Researcher: The target is a nucleic acid-binding protein from Streptomyces.

Target sequence: MATPYEFPSDLLAGQEELHQVRAELSALLKRLPWSVAPMDGFSDDTGWRKVERPASPGWTEDEQAEVEKLRRREHELAVFVSTHRFWAEVAAPDRVETRTRLKHAPERTEE

Starting minibinder: QNKRPYTKEDILEMQEMYYEIQDLIEQILINGNYSLIPIVKRLLKKFKEKFGGYFSTYYEYLKEDFEFIVQ

Here is the predicted structure of the unmutated complex.
Amino acid sequence: MATPYEFPSDLLAGQEELHQVRAELSALLKRLPWSVAPMDGFSDDTGWRKVERPASPGWTEDEQAEVEKLRRREHELAVFVSTHRFWAEVAAPDRVETRTRLKHAPERTEE
Amino acid sequence: QNKRPYTKEDILEMQEMYYEIQDLIEQILINGNYSLIPIVKRLLKKFKEKFGGYFSTYYEYLKEDFEFIVQ
């Protein structure tokens, strides 16, 4: 019987928060200006495609701090998940599938 | 060269490689795939060369994770 393992609640919560932090970081990056440093706008019509960017005010100190906070939390959660004692309880042949199940477990939190 | 402005595409490219390295580190830690250690070492060197300027914090996080494995 493949992967009969139940995830400890703290491991599942950590993986769920990891997914949330990654989603928040992605959403934040989409809202931020295209460049971290202030930049004039430009248009690059050399080569095979035209690239055009508006002027960018750069990221504020608060925006940079928020990105760093999310990155730090992501790192902490990734370490927590990967070093959790649960993995010692999973038989070696089951670890790949069980890890995949964990990574997809937040997708089932719609309920 | 060493001071060209970077874009959100550069950040996204850095994140893609960052997540790739993290995934390999997880495979070492969880699956016991210690044969991946030389690959991670090589990818960390490439990450540092390409992203170690503006993204030095991301490099330091990956380095910390890798050093945890080899300690």

Modeller: All structures and changes in binding described here are computed predictions, not experimental observations.

Researcher: What happens with threonine in place of Asp23, in the binder's first helix?

Modeller: Predicted affinity decreases. Asp23 forms salt bridges with the target's Arg99 and Lys103, which a neutral threonine cannot do. That may be the cost, but the design has no reliable placement on the target. The starting binder remains the template, the design on which mutations are made.

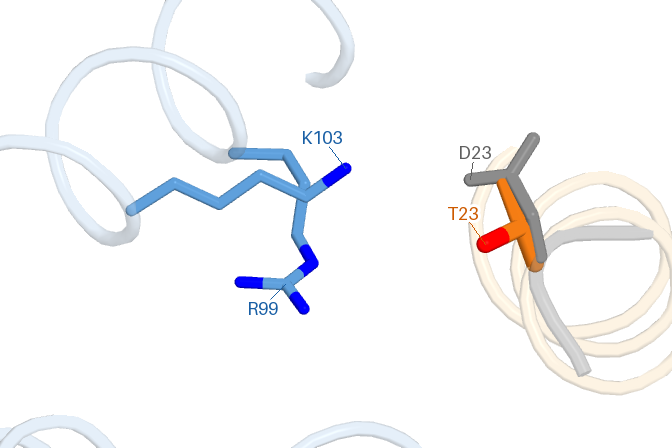
Threonine in place of Asp23 near the target's Arg99 and Lys103, with the old side chain gray, the new one orange and target residues blue. Only one of the repeated predictions is pictured each time, with dashes for its possible hydrogen bonds; the text counts only contacts that most of the models share.

Researcher: And glutamate in place of Thr7, arginine in place of Ile11 and glutamate in place of Tyr61, together?

Modeller: These lower predicted affinity and are dropped. In the template, loop residue Thr7 touches the target's Trp34, Ile11 of the first helix meets its Leu29 and Trp59, and Tyr61 of the third lies against its Arg71, Arg72 and His75. Charges may suit those packing roles poorly, but the new binding arrangement is uncertain and no mutation can be singled out.

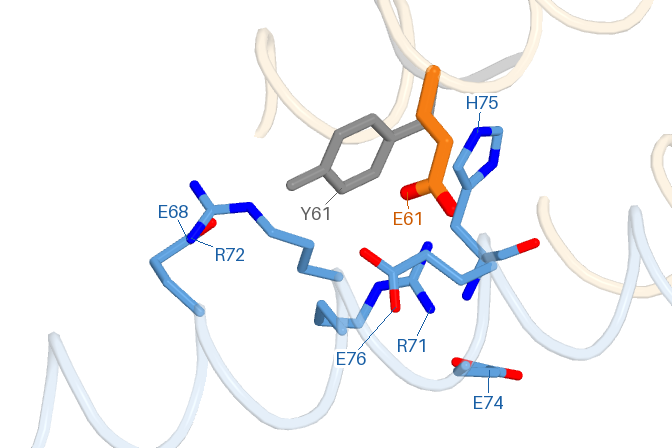
Glutamate in place of Tyr61, overlaid on the template's pose near the target's Arg71, Arg72 and His75.

Researcher: What about tryptophan in place of Tyr6 with asparagine in place of Phe55, both in loops?

Modeller: Predicted affinity increases greatly, and this becomes the template. Trp6 keeps the tyrosine's contact with the target's Val36 and adds a hydrogen bond between their backbones. Neither residue at binder position 55 touches the target consistently here. Elsewhere, the binder's Leu12 and Gln22 reach the target's Leu29 and Ala78. Either mutation could be responsible.

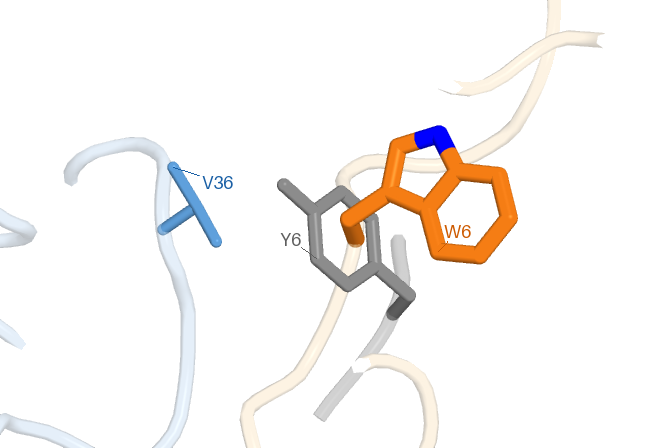
Tryptophan in place of Tyr6, beside the target's Val36.

Researcher: How does phenylalanine in place of the binder's Leu29 fare, in the first helix?

Modeller: It decreases predicted affinity, so leucine stays. The ring rests against the target's Ser82 and Thr83, which leucine only grazes, but the binder's Gln22 loses touch with the target's Ala78. The extra bulk may nudge the helix out of position.

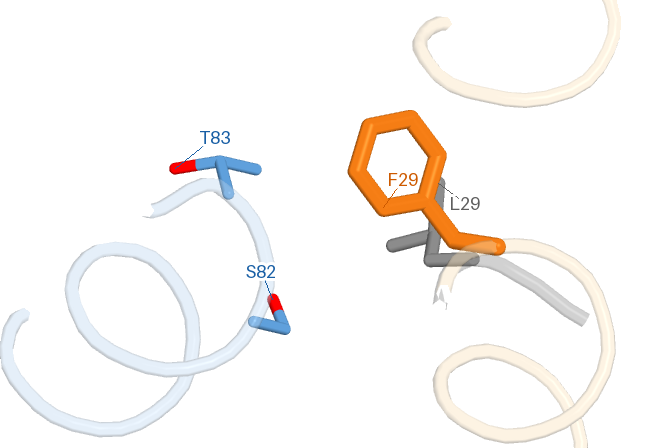
Phenylalanine in place of Leu29, with the target's Ser82 and Thr83.

Researcher: And lysine in place of Glu67, in the third helix?

Modeller: Predicted affinity increases, and Lys67 joins the template. Neither side chain makes a lasting contact with the target. The neighbouring Phe68 gains contact with the target's Val79 and Thr83, while the binder's Asp23 loses its salt bridge to the target's Lys103. The benefit seems indirect, perhaps from how the helix settles.

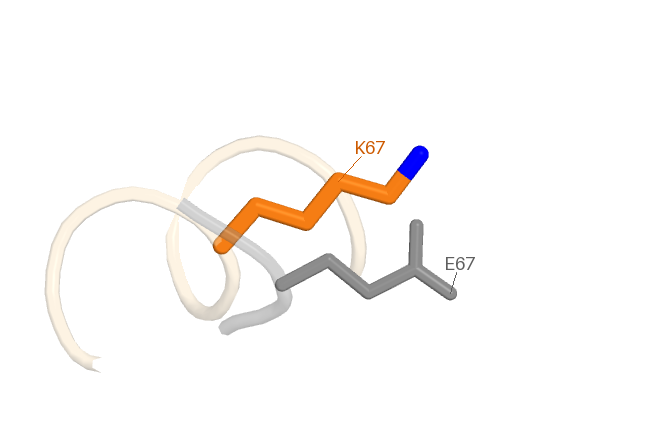
Lysine in place of Glu67, with no target residue close enough to be drawn.

Researcher: What does arginine in place of Tyr58 do, in the same helix?

Modeller: There is a decrease in predicted affinity, and Tyr58 is retained. Both residues lie against the target's Arg71. The new arginine forms a salt bridge with the target's Glu68, but it also brings positive charge close to Arg71, and that repulsion may outweigh the attraction.

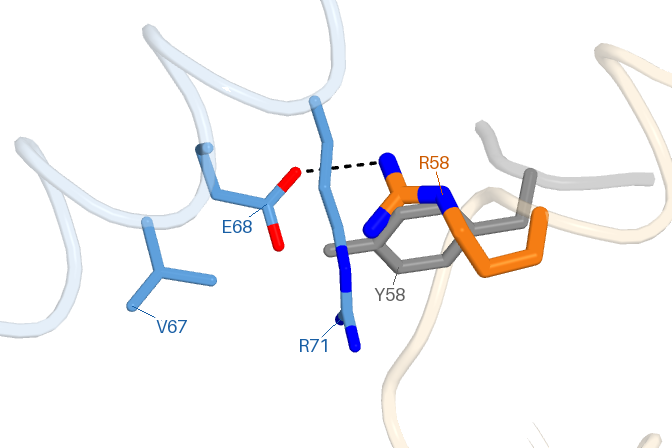
Arginine in place of Tyr58, near the target's Val67, Glu68 and Arg71.

Researcher: Suppose we combine tyrosine in place of Gln22, glutamate in place of Gln27 and arginine in place of Asn55.

Modeller: Predicted affinity decreases sharply, and none is kept. In the first helix, Tyr22 trades glutamine's hydrogen bonds to the target's Arg22 and Glu74 for bonds to its Ser82 and Ala78 backbone. Glu27 forms a salt bridge with the target's Arg99, but the binder's Asp23 loses its own. Arg55 gives up the hydrogen bond that asparagine makes to the target's Glu68 in this template. The new contacts come at the expense of old ones, though the blame cannot be divided.

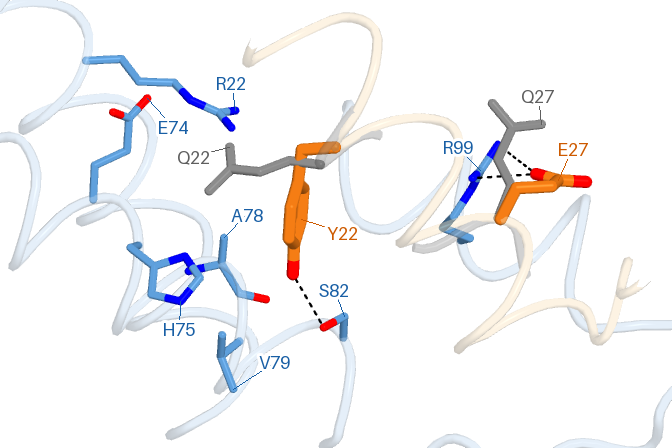
Tyrosine in place of Gln22 and glutamate in place of Gln27, with target residues including Arg22, Glu74, Ala78, Ser82 and Arg99.

Researcher: What about glutamate in place of Lys8, at the start of the first helix?

Modeller: The decrease in predicted affinity is large, so Lys8 stays. It hydrogen-bonds to the backbone of the target's Leu29, Lys30 and Leu32, lies along its Pro33 and Trp34, and pairs backbones with Trp34. Glutamate only brushes Lys30 and Trp34. Lysine probably caps the carbonyl oxygens at the end of that target helix, which a negative side chain would repel.

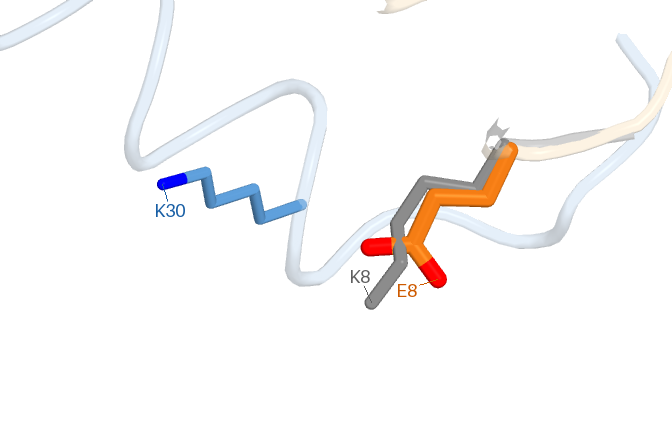
Glutamate in place of Lys8 near the target's Lys30, with the old binder overlaid on the new pose.

Researcher: And phenylalanine in place of Tyr18, valine in place of Ile30 and aspartate in place of Tyr58?

Modeller: Together they decrease predicted affinity greatly, leaving the template as it is. In the first helix, position 18 is marginal to the interface with either ring, and Val30 meets the target's Ser82, Trp87 and Arg99 as isoleucine does. Asp58 even adds a salt bridge to the target's Arg71, while the binder's Gln22 loses its hydrogen bond to the target's Glu74. Smaller side chains may bury less surface, but the contacts do not explain so large a drop.

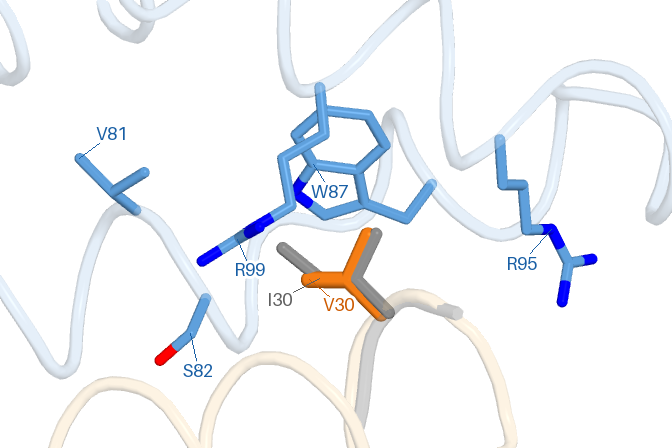
Valine in place of Ile30, with target residues including Ser82, Trp87 and Arg99.

Researcher: How about histidine in place of Gln15, in the first helix?

Modeller: Predicted affinity shows a steep decrease, and glutamine remains. Gln15 touches the target's Leu25 and Arg71 and hydrogen-bonds to the latter. Histidine keeps Leu25 and reaches the target's Leu29 but lets go of Arg71. The binder's Trp6 also loses its backbone bond to the target's Val36. A rigid ring may be unable to mimic the flexible amide.

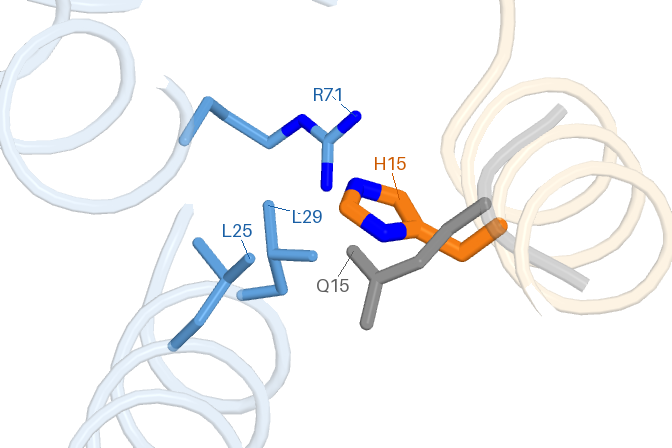
Histidine in place of Gln15, with the target's Leu25, Leu29 and Arg71.

Researcher: And methionine in place of Phe68, in the third helix?

Modeller: Predicted affinity is essentially unchanged, so the template keeps phenylalanine. Both side chains cover the target's Val79 and Thr83, suggesting that this patch accepts hydrophobic bulk without requiring a ring.

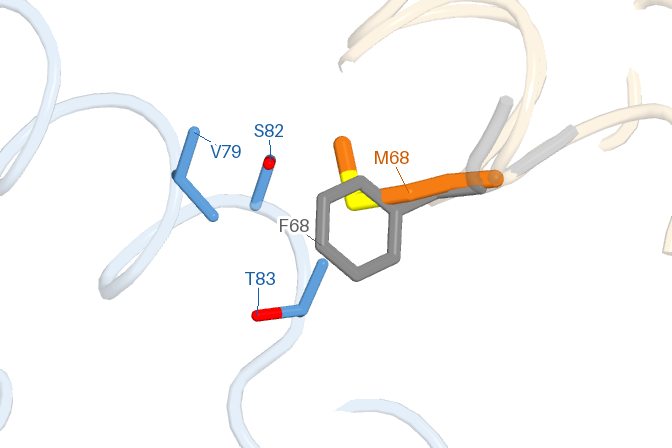
Methionine in place of Phe68, near the target's Val79, Ser82 and Thr83.

Researcher: What happens with tryptophan in place of Gln15?

Modeller: It causes a large decrease in predicted affinity and is discarded. Tryptophan spreads across the target's Leu25, Leu29, Val67 and Arg71, yet lacks glutamine's hydrogen bond to Arg71. As with histidine, the bond between the binder's Gln22 and the target's Glu74 disappears too. These polar links appear to matter more here than added packing.

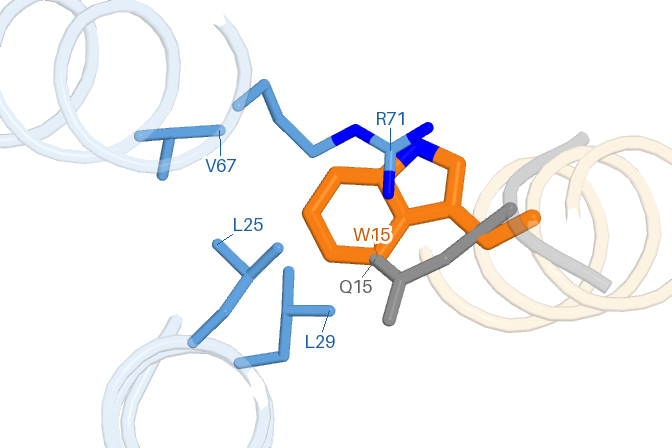
Tryptophan in place of Gln15, among the target's Leu25, Leu29, Val67 and Arg71.

Researcher: And valine in place of Tyr61?

Modeller: Predicted affinity decreases substantially, so Tyr61 stays. Its ring offers a broad face to the target's Arg71, Arg72 and His75, side chains that pair well with aromatics. Valine is probably too short to span them, although this design cannot be positioned with confidence.

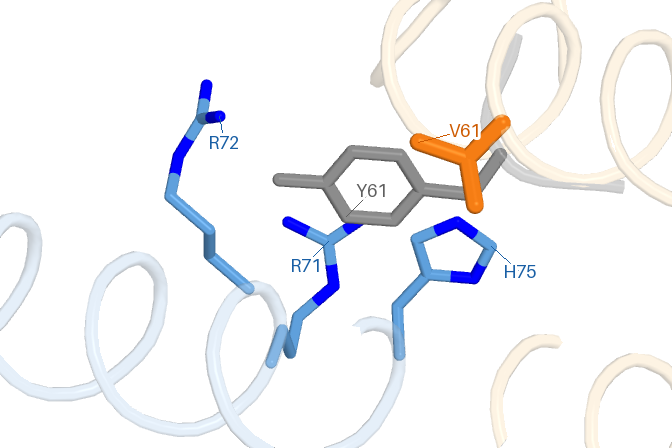
Valine in place of Tyr61, with the target's Arg71, Arg72 and His75.

Researcher: What about glutamine in place of Thr57, in the third helix?

Modeller: That increases predicted affinity and gives a new template. Threonine has no persistent target contact, whereas glutamine lies against the target's Glu68 and Arg71 and hydrogen-bonds to the Glu68 backbone. Its longer reach likely explains the gain, which comes even though the binder's Gln22 loses its bond to the target's Glu74.

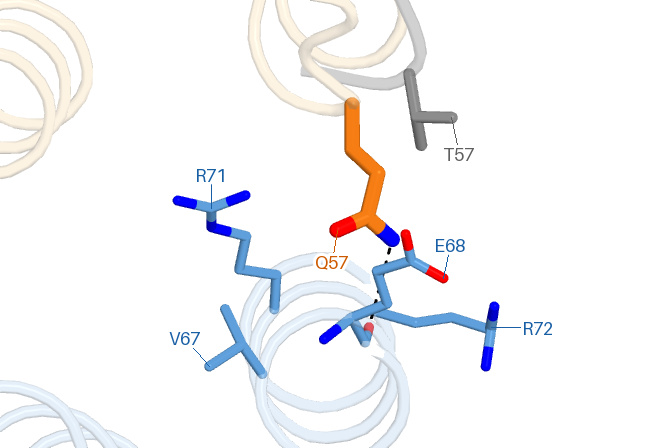
Glutamine in place of Thr57, near the target's Val67, Glu68, Arg71 and Arg72.

Researcher: How does a design fare with tyrosine in place of Trp6, isoleucine in place of Leu44 and phenylalanine in place of Tyr61?

Modeller: Predicted affinity increases, and all three enter the template. Tyr6 pairs backbones with the target's Val36, which Trp6 by now only skims, so that bond does not require tryptophan. Position 44, in the second helix, stays clear of the target. Phe61 preserves the contacts with the target's Arg71, Arg72 and His75, suggesting the hydroxyl is dispensable. Elsewhere, the binder's Tyr19 gains a hydrogen bond to the target's Glu74, while its Asp23 loses the salt bridge to the target's Arg99. No single mutation can take the credit.

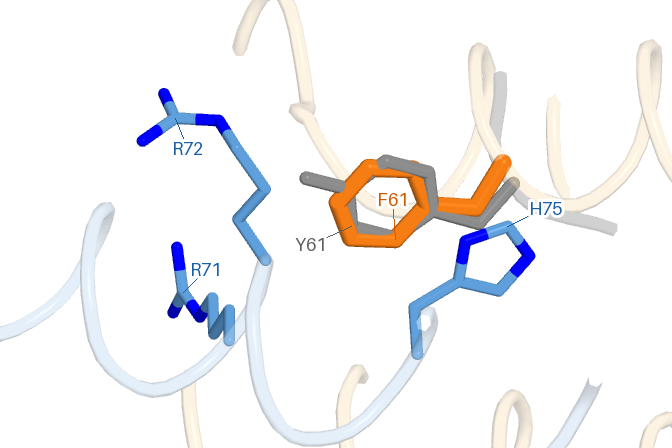
Phenylalanine in place of Tyr61, with the target's Arg71, Arg72 and His75.

Researcher: And proline in place of Asn31, at the end of the first helix, with leucine in place of Phe68?

Modeller: Predicted affinity holds about level, and neither is adopted. Asn31 sits at the fringe of the target's Arg95 and Val96, while proline settles against Val96. Leu68 touches the target's Val79, whereas phenylalanine in this template touches its Thr83.

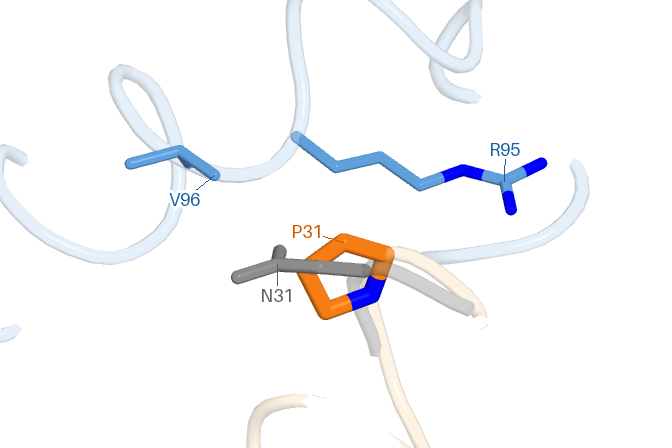
Proline in place of Asn31, near the target's Arg95 and Val96.

Researcher: What does proline in place of Asn31 do alone?

Modeller: Alone, it decreases predicted affinity, so Asn31 stays. Proline again meets the target's Val96, but it lacks a backbone amide hydrogen and may strain the helix end. Leu68 may have offset that cost in the paired design, though no design tests it separately.

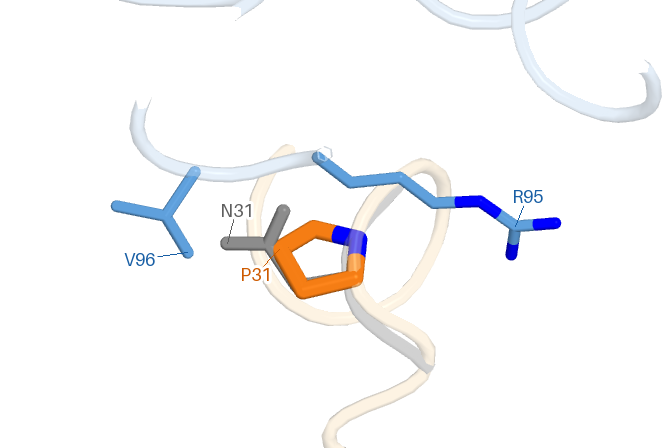
Proline in place of Asn31 as a single mutation, with the target's Arg95 and Val96.

Researcher: Which design comes out best overall?

Modeller: The current template, with a confidently modelled interface and a large increase in predicted affinity over the start. It carries Ile44, Asn55, Gln57, Phe61 and Lys67, with position 6 back to tyrosine.

Final sequence: QNKRPYTKEDILEMQEMYYEIQDLIEQILINGNYSLIPIVKRLIKKFKEKFGGYNSQYYEFLKEDFKFIVQ

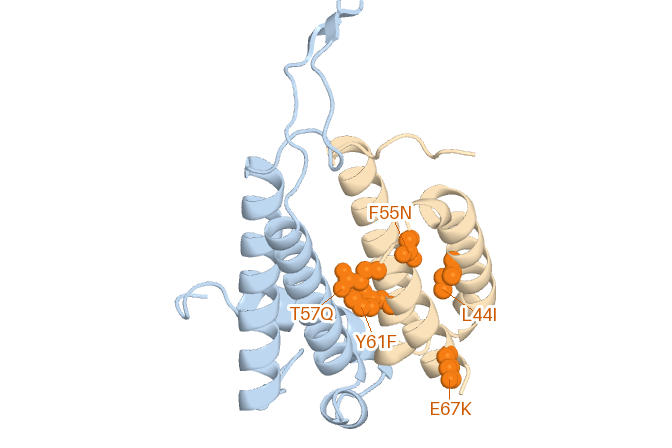
The final complex, with the target pale blue, the binder pale orange and side chains that differ from the start as orange spheres.

Researcher: So what does this target want from a binder?

Modeller: The predictions favor lysine at binder position 8, bonded to the target's backbone around Lys30, with an aromatic residue at 6 beside its Val36 and hydrophobic Ile11 against its Trp59. Along the first helix, they favor glutamine at 15, acidic residues at 23 and 26 facing the target's Arg99 and Lys103, and Ile30 against its Trp87. In the third helix, they favor glutamine at 57, aromatic rings at 58 and 61 against the target's Arg71 region, and a hydrophobic side chain at 68 near its Val79 and Thr83.

They disfavor negative charge at binder position 8, histidine or tryptophan at 15, phenylalanine at 29, proline alone at 31, arginine at 58 and a short side chain at 61. An added contact or salt bridge does not by itself raise predicted affinity, so each needs weighing against what it displaces.